The target was a peptidase M15A C-terminal domain-containing protein, with this sequence: MPHKISQHFHRIEFACNCGCGFDTVDVDTLAILEAARTHFGRPVVVNSGCRCPEYTAKVGGAPNSQHTLGRAADIRVQGVEPDEVYDWLAANFPATSLGRYQTFTHVDTRTHGPARW

The starting binder was a nanobody, numbered sequentially along its chain: EVQLVESGGGLVQPGGSLRLSCAASGFTLSDYTMAWFRQAPGKEREGVSGIRTITGTTYYADSVKGRFTISSDNAKNTVYLQMNSLRPEDTAVYYCARGPPEADFVLLSNYLQYWGKGTLVTVSS

The two are predicted to dock like this:
């Protein structure tokens, strides 16, 4: 059985894309994703969760990327526009850092935020 | 309207050099992340090099490190890719792309928002 770490999410969904096994998503980040799942009532797809330093370097990651700390997730909500997800998160989690992209929303729980883009 | 126009592609022999240019309009280059991507026939688009213009930080795919150099000229609103020691496997259409200043992964295509039409580079004997 896949290891569930919350009501709607399994640990494997957050594993680094390189296959190294880094999957230690921050509990505060996970709680925000659960809130989004409950609010929208639709599956939340984690496009990117944890990213190890080696993979991050290969793909041009920022020096302070929160994916390397397990504090970030890039998500889609099925059937919901990325801008709607961004706007809801901004309104309901004002201390959370958010990135606006055309096909997904970046969410992170960095300790010296919030950053918005 | 944001526009990115690549130029400088062409046919070159292995070991040769080319300089690609990406002329940007509709925005100030220094406010954004810029990158070069390439796509060979039958392959997925892959990140080649990127620059965070605010900090000047540069990034290179392992396959091009030491051979390619990204730079920018803010006065001309233009990004360059100097390609040296070219190999047949560098043959591709090269695209210029723009992302937000804080783009987290500049060599992953999902983190770029605007794309040029591309310029063809062919490396062949």
């Amino acid at each position: 059985m896949p290891h569930k770490i919350s009501q709607h999410f399994h640990r494997i969904e957050f594993a680094c894309n390189c296959g190294c096994g880094f999957d230690t998503v921050d509990v505060d980040t996970l709680a925000i994703l659960e809130a989004a799942r409950t609010h929208f009532g639709r599956p939340v797809v984690v496009n990117s969760g944890c990213r190890c330093p080696e993979y991050t370097a290969k793909v041009g990651g920022a020096p302070n990327s929160q994916h390397t700390l397990g504090r970030a997730a890039d998500i889609r909500v099925q059937g919901v526009e990325p801008d709607e997800v961004y706007d809801w998160l901004a309104a309901n989690f004002p201390a959370t850092s958010l990135g606006r992209y055309q096909t997904f929303t970046h969410v992170d729980t960095r300790t010296h935020g919030p950053a918005r883009w | 309207e944001v526009q990115l126009v690549e130029s400088g592609g062409g046919l070159v022999q292995p070991g040769g050099s080319l300089r690609l240019s990406c002329a940007a309009s509709g925005f100030t280059l220094s406010d954004y992340t810029m990158a070069w991507f390439r796509q060979a026939p039958g392959k997925e688009r892959e990140g080649v090099s990127g620059i965070r213009t605010i900090t000047g930080t540069t990034y290179y795919a392992d396959s091009v490190k030491g051979r390619f150099t990204i730079s920018s000229d803010n006065a001309k609103n233009t990004v360059y890719l100097q390609m040296n020691s070219l190999r047949p496997e560098d043959t591709a259409v090269y695209y210029c792309a723009r992302g937000p200043p804080e783009a987290d992964f500049v060599l992953l295509s999902n983190y770029l928002q605007y794309w040029g039409k591309g310029t063809l580079v062919t490396v062949s004997s």

All structures and binding outcomes described here came from computational prediction, and none was measured.

## Design 1: P100→H

The binder's P100, in the CDR3 loop, rested against two aromatic target residues, Y101 and W117. With the mutation P100→H, the design was predicted to outperform the starting nanobody by a wide margin, and histidine was kept.

H100 touched only W117, while the binder's D104 gained a hydrogen bond to the backbone of target A62. Histidine may have suited the flat tryptophan ring, or removing the rigid proline may have let the loop settle better.

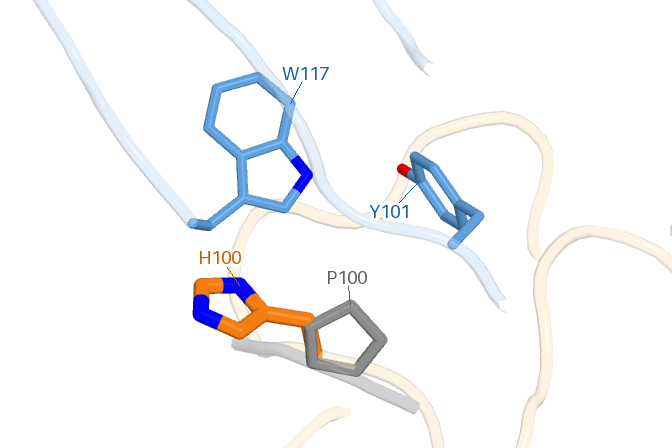
P100→H, with the old side chain in gray, the new one in orange, and target Y101 and W117 in blue. These views use one predicted model apiece and draw its polar contacts as dashes; the text goes by what most predictions agree on, which may be fewer bonds.

## Design 2: D104→H and Q113→Y

In CDR3, D104 lay against target G61 and hydrogen-bonded to S65 and the A62 backbone, while Q113 only grazed target Q102. Once D104→H and Q113→Y were introduced, the modelled binder held the target far more loosely, and both were discarded.

No reliable binding arrangement emerged. A bulkier histidine probably could not reproduce aspartate's hydrogen bonds, although the tyrosine may also have contributed.

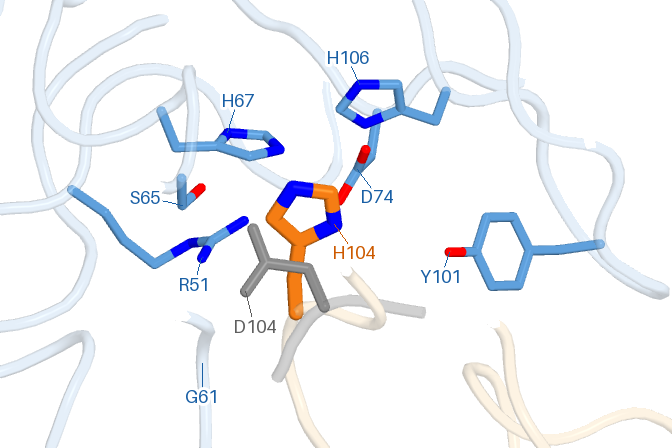
D104→H, shown with target residues including G61, S65 and H67.

## Design 3: L107→F and L108→V

Both CDR3 leucines touched target V59, and L107 also met target G60 and formed a backbone hydrogen bond with V59. The binder was modified through L107→F and L108→V, and its predicted affinity fell sharply. The leucines stayed.

The variant could not be placed on the target with confidence. Both replacements were hydrophobic, so shape probably mattered around V59, but neither mutation was tested alone.

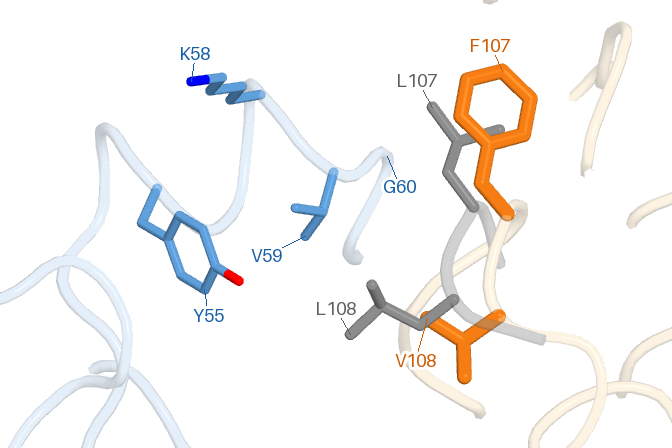
L107→F and L108→V, with target Y55, K58, V59 and G60.

## Design 4: E102→H

E102, in CDR3, lay against target W117. The mutation E102→H was made, and the computed outcome was a decline in binding, so glutamate remained.

Histidine still touched W117, but the binder's D104 exchanged its hydrogen bond to the target A62 backbone for one to H67. The mutation may have shifted the loop without offering anything better at the tryptophan.

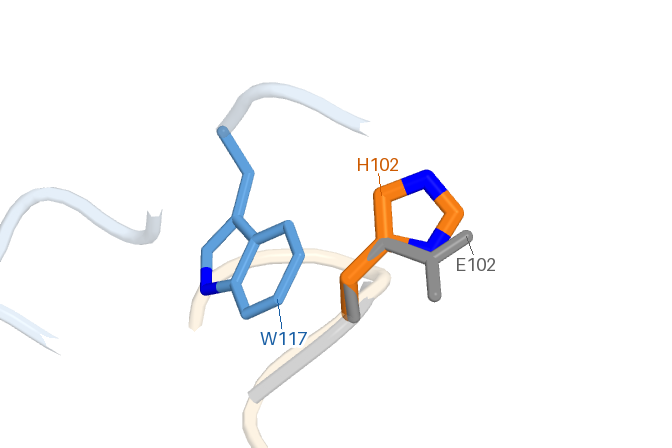
E102→H beside target W117.

## Design 5: Y59→R

The binder's Y59, in CDR2, covered target G60 and G61 and hydrogen-bonded to the G61 backbone. Checked computationally, Y59→R looked like a major downgrade and was dropped.

The complex was too uncertain for its contacts to be read. Glycines leave the backbone exposed, and a flat ring probably fitted that surface better than a flexible, charged arginine.

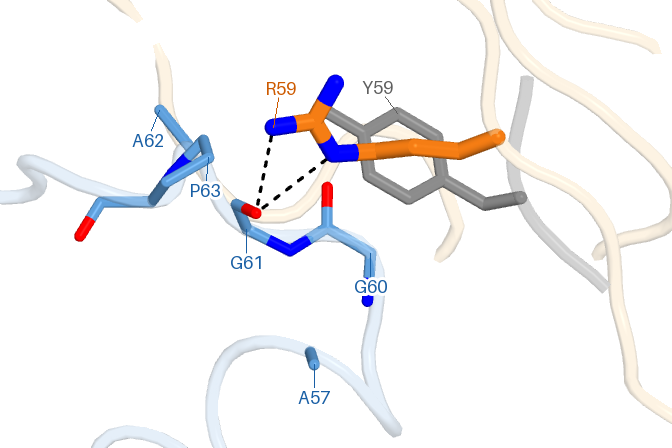
Y59→R, with target A57, G60, G61, A62 and P63.

## Design 6: F105→Y

F105, in CDR3, nestled among target R51, T56, V59, G61 and H67, with a backbone hydrogen bond to G60. The F105→Y variant was predicted to fall far short of the best design so far, and phenylalanine was retained.

No dependable structure of the complex resulted. Tyrosine adds only a hydroxyl, which suggested that this site lacked either the room or a hydrogen-bond partner for it.

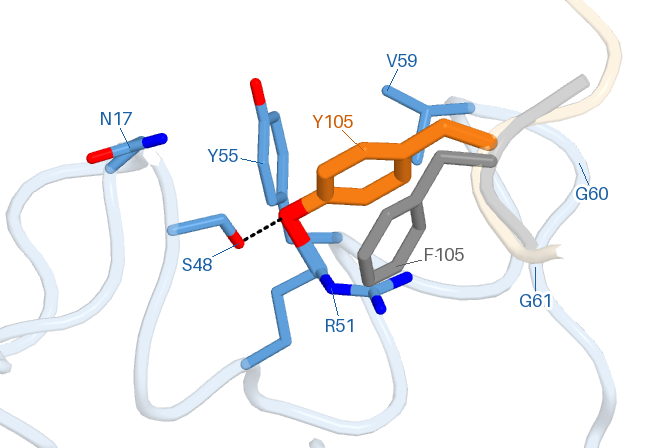
F105→Y among target residues including R51, Y55, V59 and G61.

## Design 7: Q113→D

Near the end of CDR3, Q113 made only glancing contact with target Q102. Once Q113→D was introduced, the binder was expected to bind more tightly, and the mutation was carried forward alongside P100→H.

D113 had no consistent target partner in this model, so the contacts did not explain the gain. An effect on loop shape or overall charge was possible.

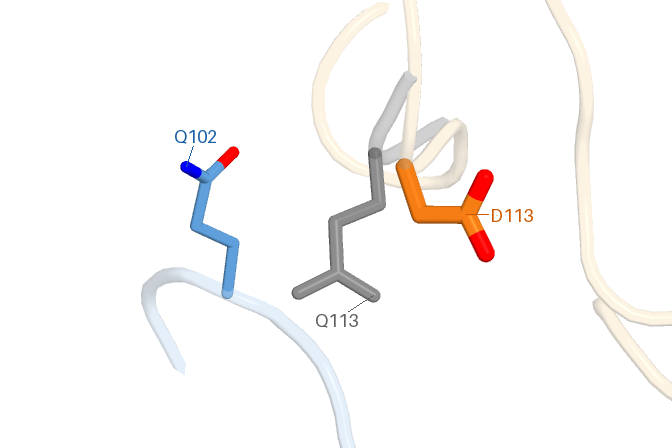
Q113→D, with target Q102.

## Design 8: E102→H alongside D113

With D113 in place, the binder's E102 still leaned on target W117. The binder was again modified through E102→H, and its predicted affinity fell. Glutamate was kept.

H102 maintained the W117 contact and binder L107 gained one with target G60, but binder Y59 lost its hydrogen bond to target G61. Declines in two backgrounds suggested that glutamate supplied something beyond touching W117, perhaps its negative charge.

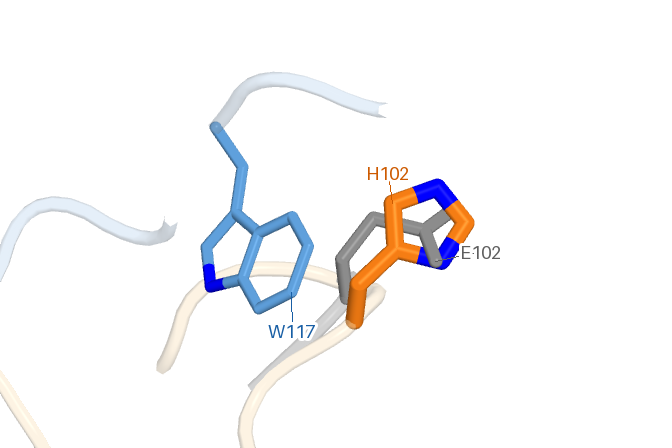
E102→H, shown with target W117.

## Design 9: Y111→L

Y111, in CDR3, hydrogen-bonded to target S48 and D74 and pressed against target D74, Y101 and F104. The change Y111→L was made, and the modelled result was a steep decline in binding. It was not carried forward.

The binder's position on the target became uncertain. Leucine has neither a hydroxyl for the polar partners nor a ring for the aromatic ones, and either loss could have mattered.

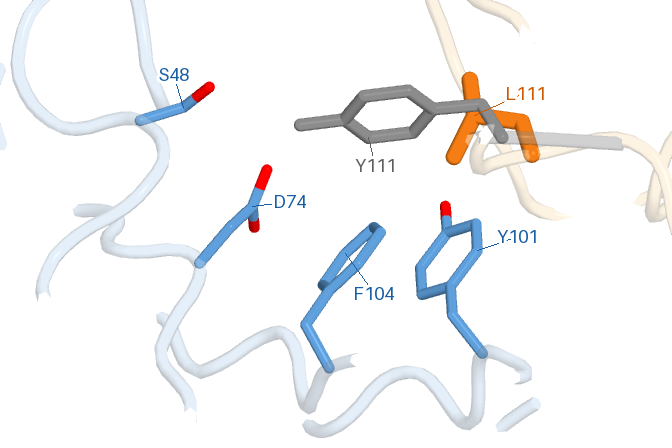
Y111→L laid onto the earlier design's pose, with target S48, D74, Y101 and F104.

## Design 10: P101→H and V106→I

In CDR3, P101 had no lasting contact with the target, whereas V106 touched target G60 and paired its backbone with those of V59 and G60. In the prediction, P101→H with V106→I looked like an upgrade, and this became the best design so far.

H101 likewise found no steady partner, I106 preserved valine's contacts, and binder Y59 gained contact with target G61. Isoleucine, branched like valine, probably suited the extended backbone, while losing proline may have relaxed the loop. Neither mutation could be credited separately.

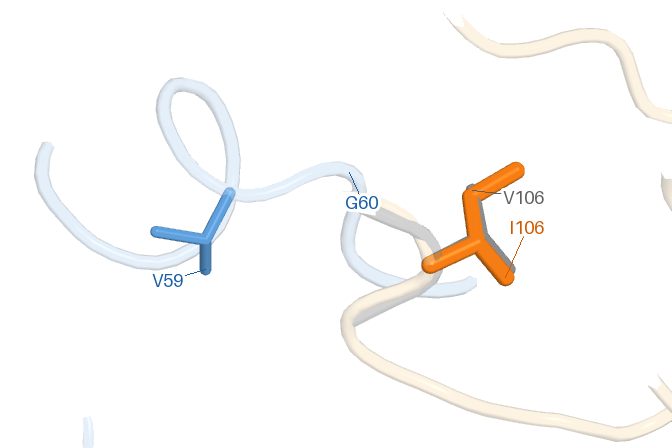
V106→I, with target V59 and G60.

## Design 11: A103→S

The small CDR3 residue A103 sat against target Y101. The A103→S variant roughly matched the best design so far in predicted binding, and alanine stayed.

Serine kept that contact and added a hydrogen bond to Y101. Binder E102 also gained a salt bridge with target R110, and binder D104 touched target H67. The new polar interactions may only have repaid the cost of taking those groups out of water.

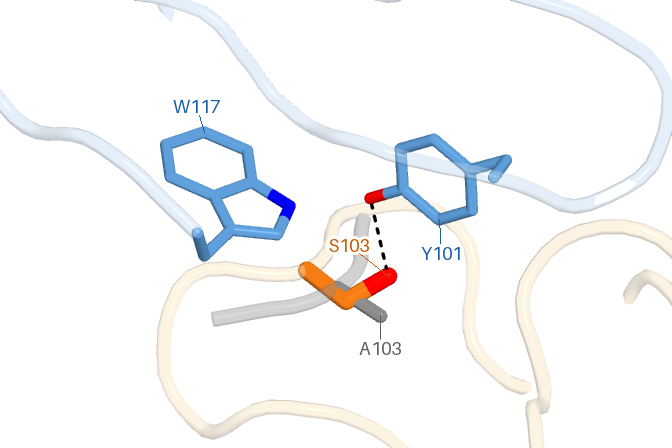
A103→S, with target Y101 and W117.

## Design 12: Y59→H and D104→N

Binder Y59 lay over target G60 and G61, hydrogen-bonding to the latter. Binder D104 touched G61 and hydrogen-bonded to target A62, S65 and, through its own backbone, Y101. With Y59→H and D104→N in place, the binder was predicted to bind far more loosely, and both were rejected.

H59 touched only G60. N104 kept the backbone bond to Y101 and found target H106, but lost its other partners. Binder A103 also lost contact with target Y101, and binder Y111 its bond to target S48. A weaker hold on the target's G61–S65 loop was a likely cause, though each mutation's share was unknown.

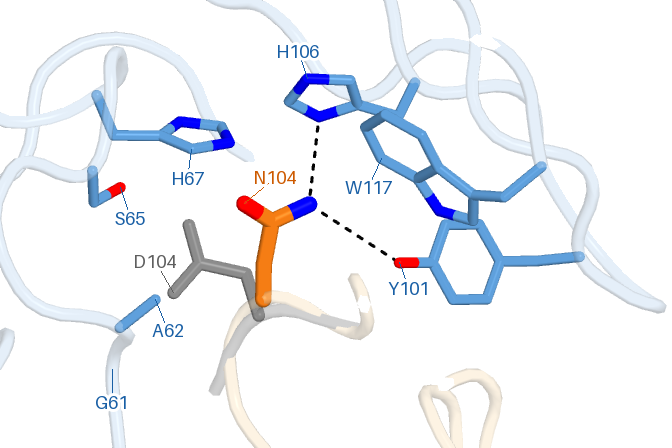
D104→N, with target residues including A62, S65, Y101 and H106.

## Design 13: R52→S

R52, in CDR2, hydrogen-bonded to the backbone of target G60 and lay along A62 and P63. The mutation R52→S lowered the binder's computed affinity, so arginine remained.

Serine made no stable target contact, probably because it was too short. Binder L107 gained contact with target G60, but binder Y59 lost its hold on target G61, and binder Y111 its bond to target S48. Arginine may therefore have helped position the wider interface.

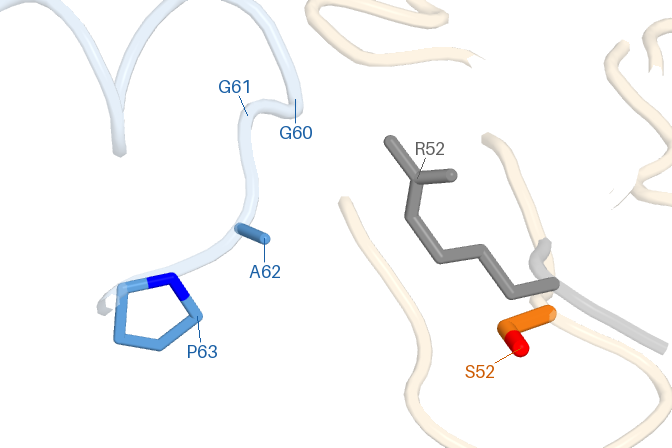
R52→S, with target G60, G61, A62 and P63.

## Design 14: A103→I

The binder's A103 still rested on target Y101. It was changed by A103→I, and the predicted outcome was a large decline in binding. Alanine was retained.

Despite its size, isoleucine hardly met Y101. Binder Y59, D104 and F105 lost hydrogen bonds to the target backbone. D104 gained contacts with target H67 and H106 but came close to target D74, another negative charge. The branched side chain probably did not fit and displaced the loop.

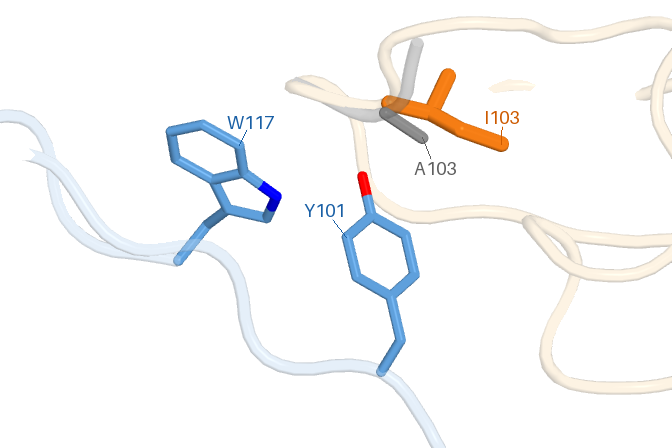
A103→I, with target Y101 and W117.

## Design 15: A103→G and D113→Q

In the best design so far, A103 touched target Y101, and the backbone of D113 now hydrogen-bonded to target Q102. Evaluated computationally, A103→G with D113→Q looked like a downgrade, and neither was kept.

Glycine merely brushed target Y101 and W117, and Q113 had no persistent partner. Binder H100 gained contacts with target R100 and Y101, and binder E102 a salt bridge with target R110. Losing alanine's methyl group may have hurt, but reversing the earlier Q113→D gain could also have explained the result.

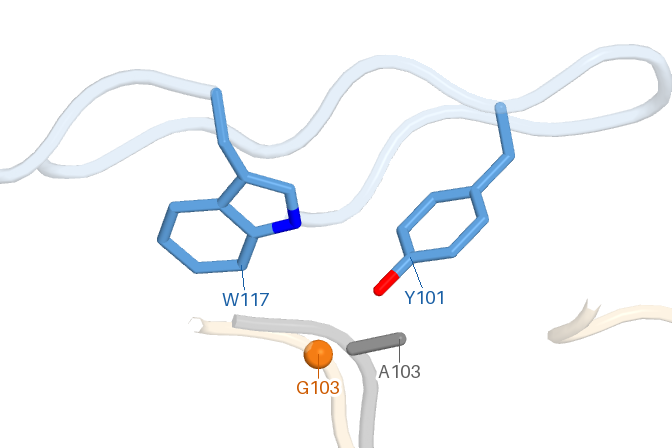
A103→G, with target Y101 and W117.

## What the predictions favored

The best overall was design 10, which carried P100→H, P101→H, V106→I and Q113→D and was predicted to bind far better than the start, with a confidently modelled interface.

Its sequence was: EVQLVESGGGLVQPGGSLRLSCAASGFTLSDYTMAWFRQAPGKEREGVSGIRTITGTTYYADSVKGRFTISSDNAKNTVYLQMNSLRPEDTAVYYCARGHHEADFILLSNYLDYWGKGTLVTVSS

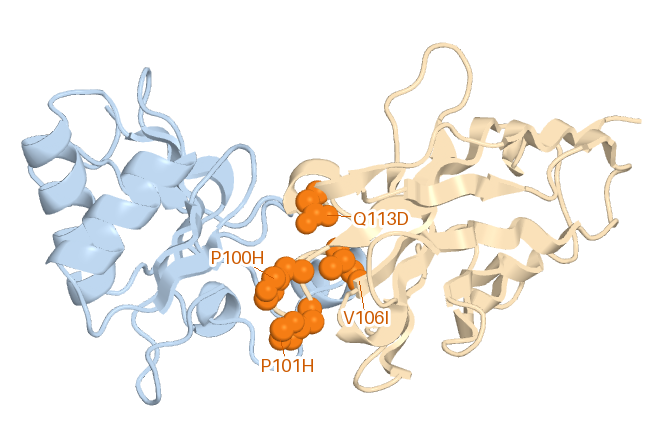
The whole final complex, with the target in pale blue, the binder in pale orange, and side chains that differ from the start as orange spheres.

The predictions favored a binder that gripped the target from V59 to S65, largely by its backbone. Binder residues 105–107 supplied backbone pairing, with valine or isoleucine at 106 and leucines at 107 and 108 against target V59. The preferred binder side chains around them were a long arginine at 52, a tyrosine lying over the glycines at 59, a hydrogen-bonding aspartate at 104 and a nonpolar phenylalanine at 105. Evidence for 104 and 106–108 came only from paired mutations.

Against the target's aromatic residues, the models favored histidine at binder position 100, glutamate at 102, a small alanine or serine at 103, and tyrosine at 111, which also reached target S48 and D74. Aspartate was preferred to glutamine at 113, without a clear structural reason.

The predictions argued against bulk at 103, a hydroxyl at 105, histidine at 102, a short side chain at 52, and loss of the tyrosines at 59 or 111. Extra contacts alone did not ensure better predicted binding, and preserving the fit to the target's backbone appeared to matter more.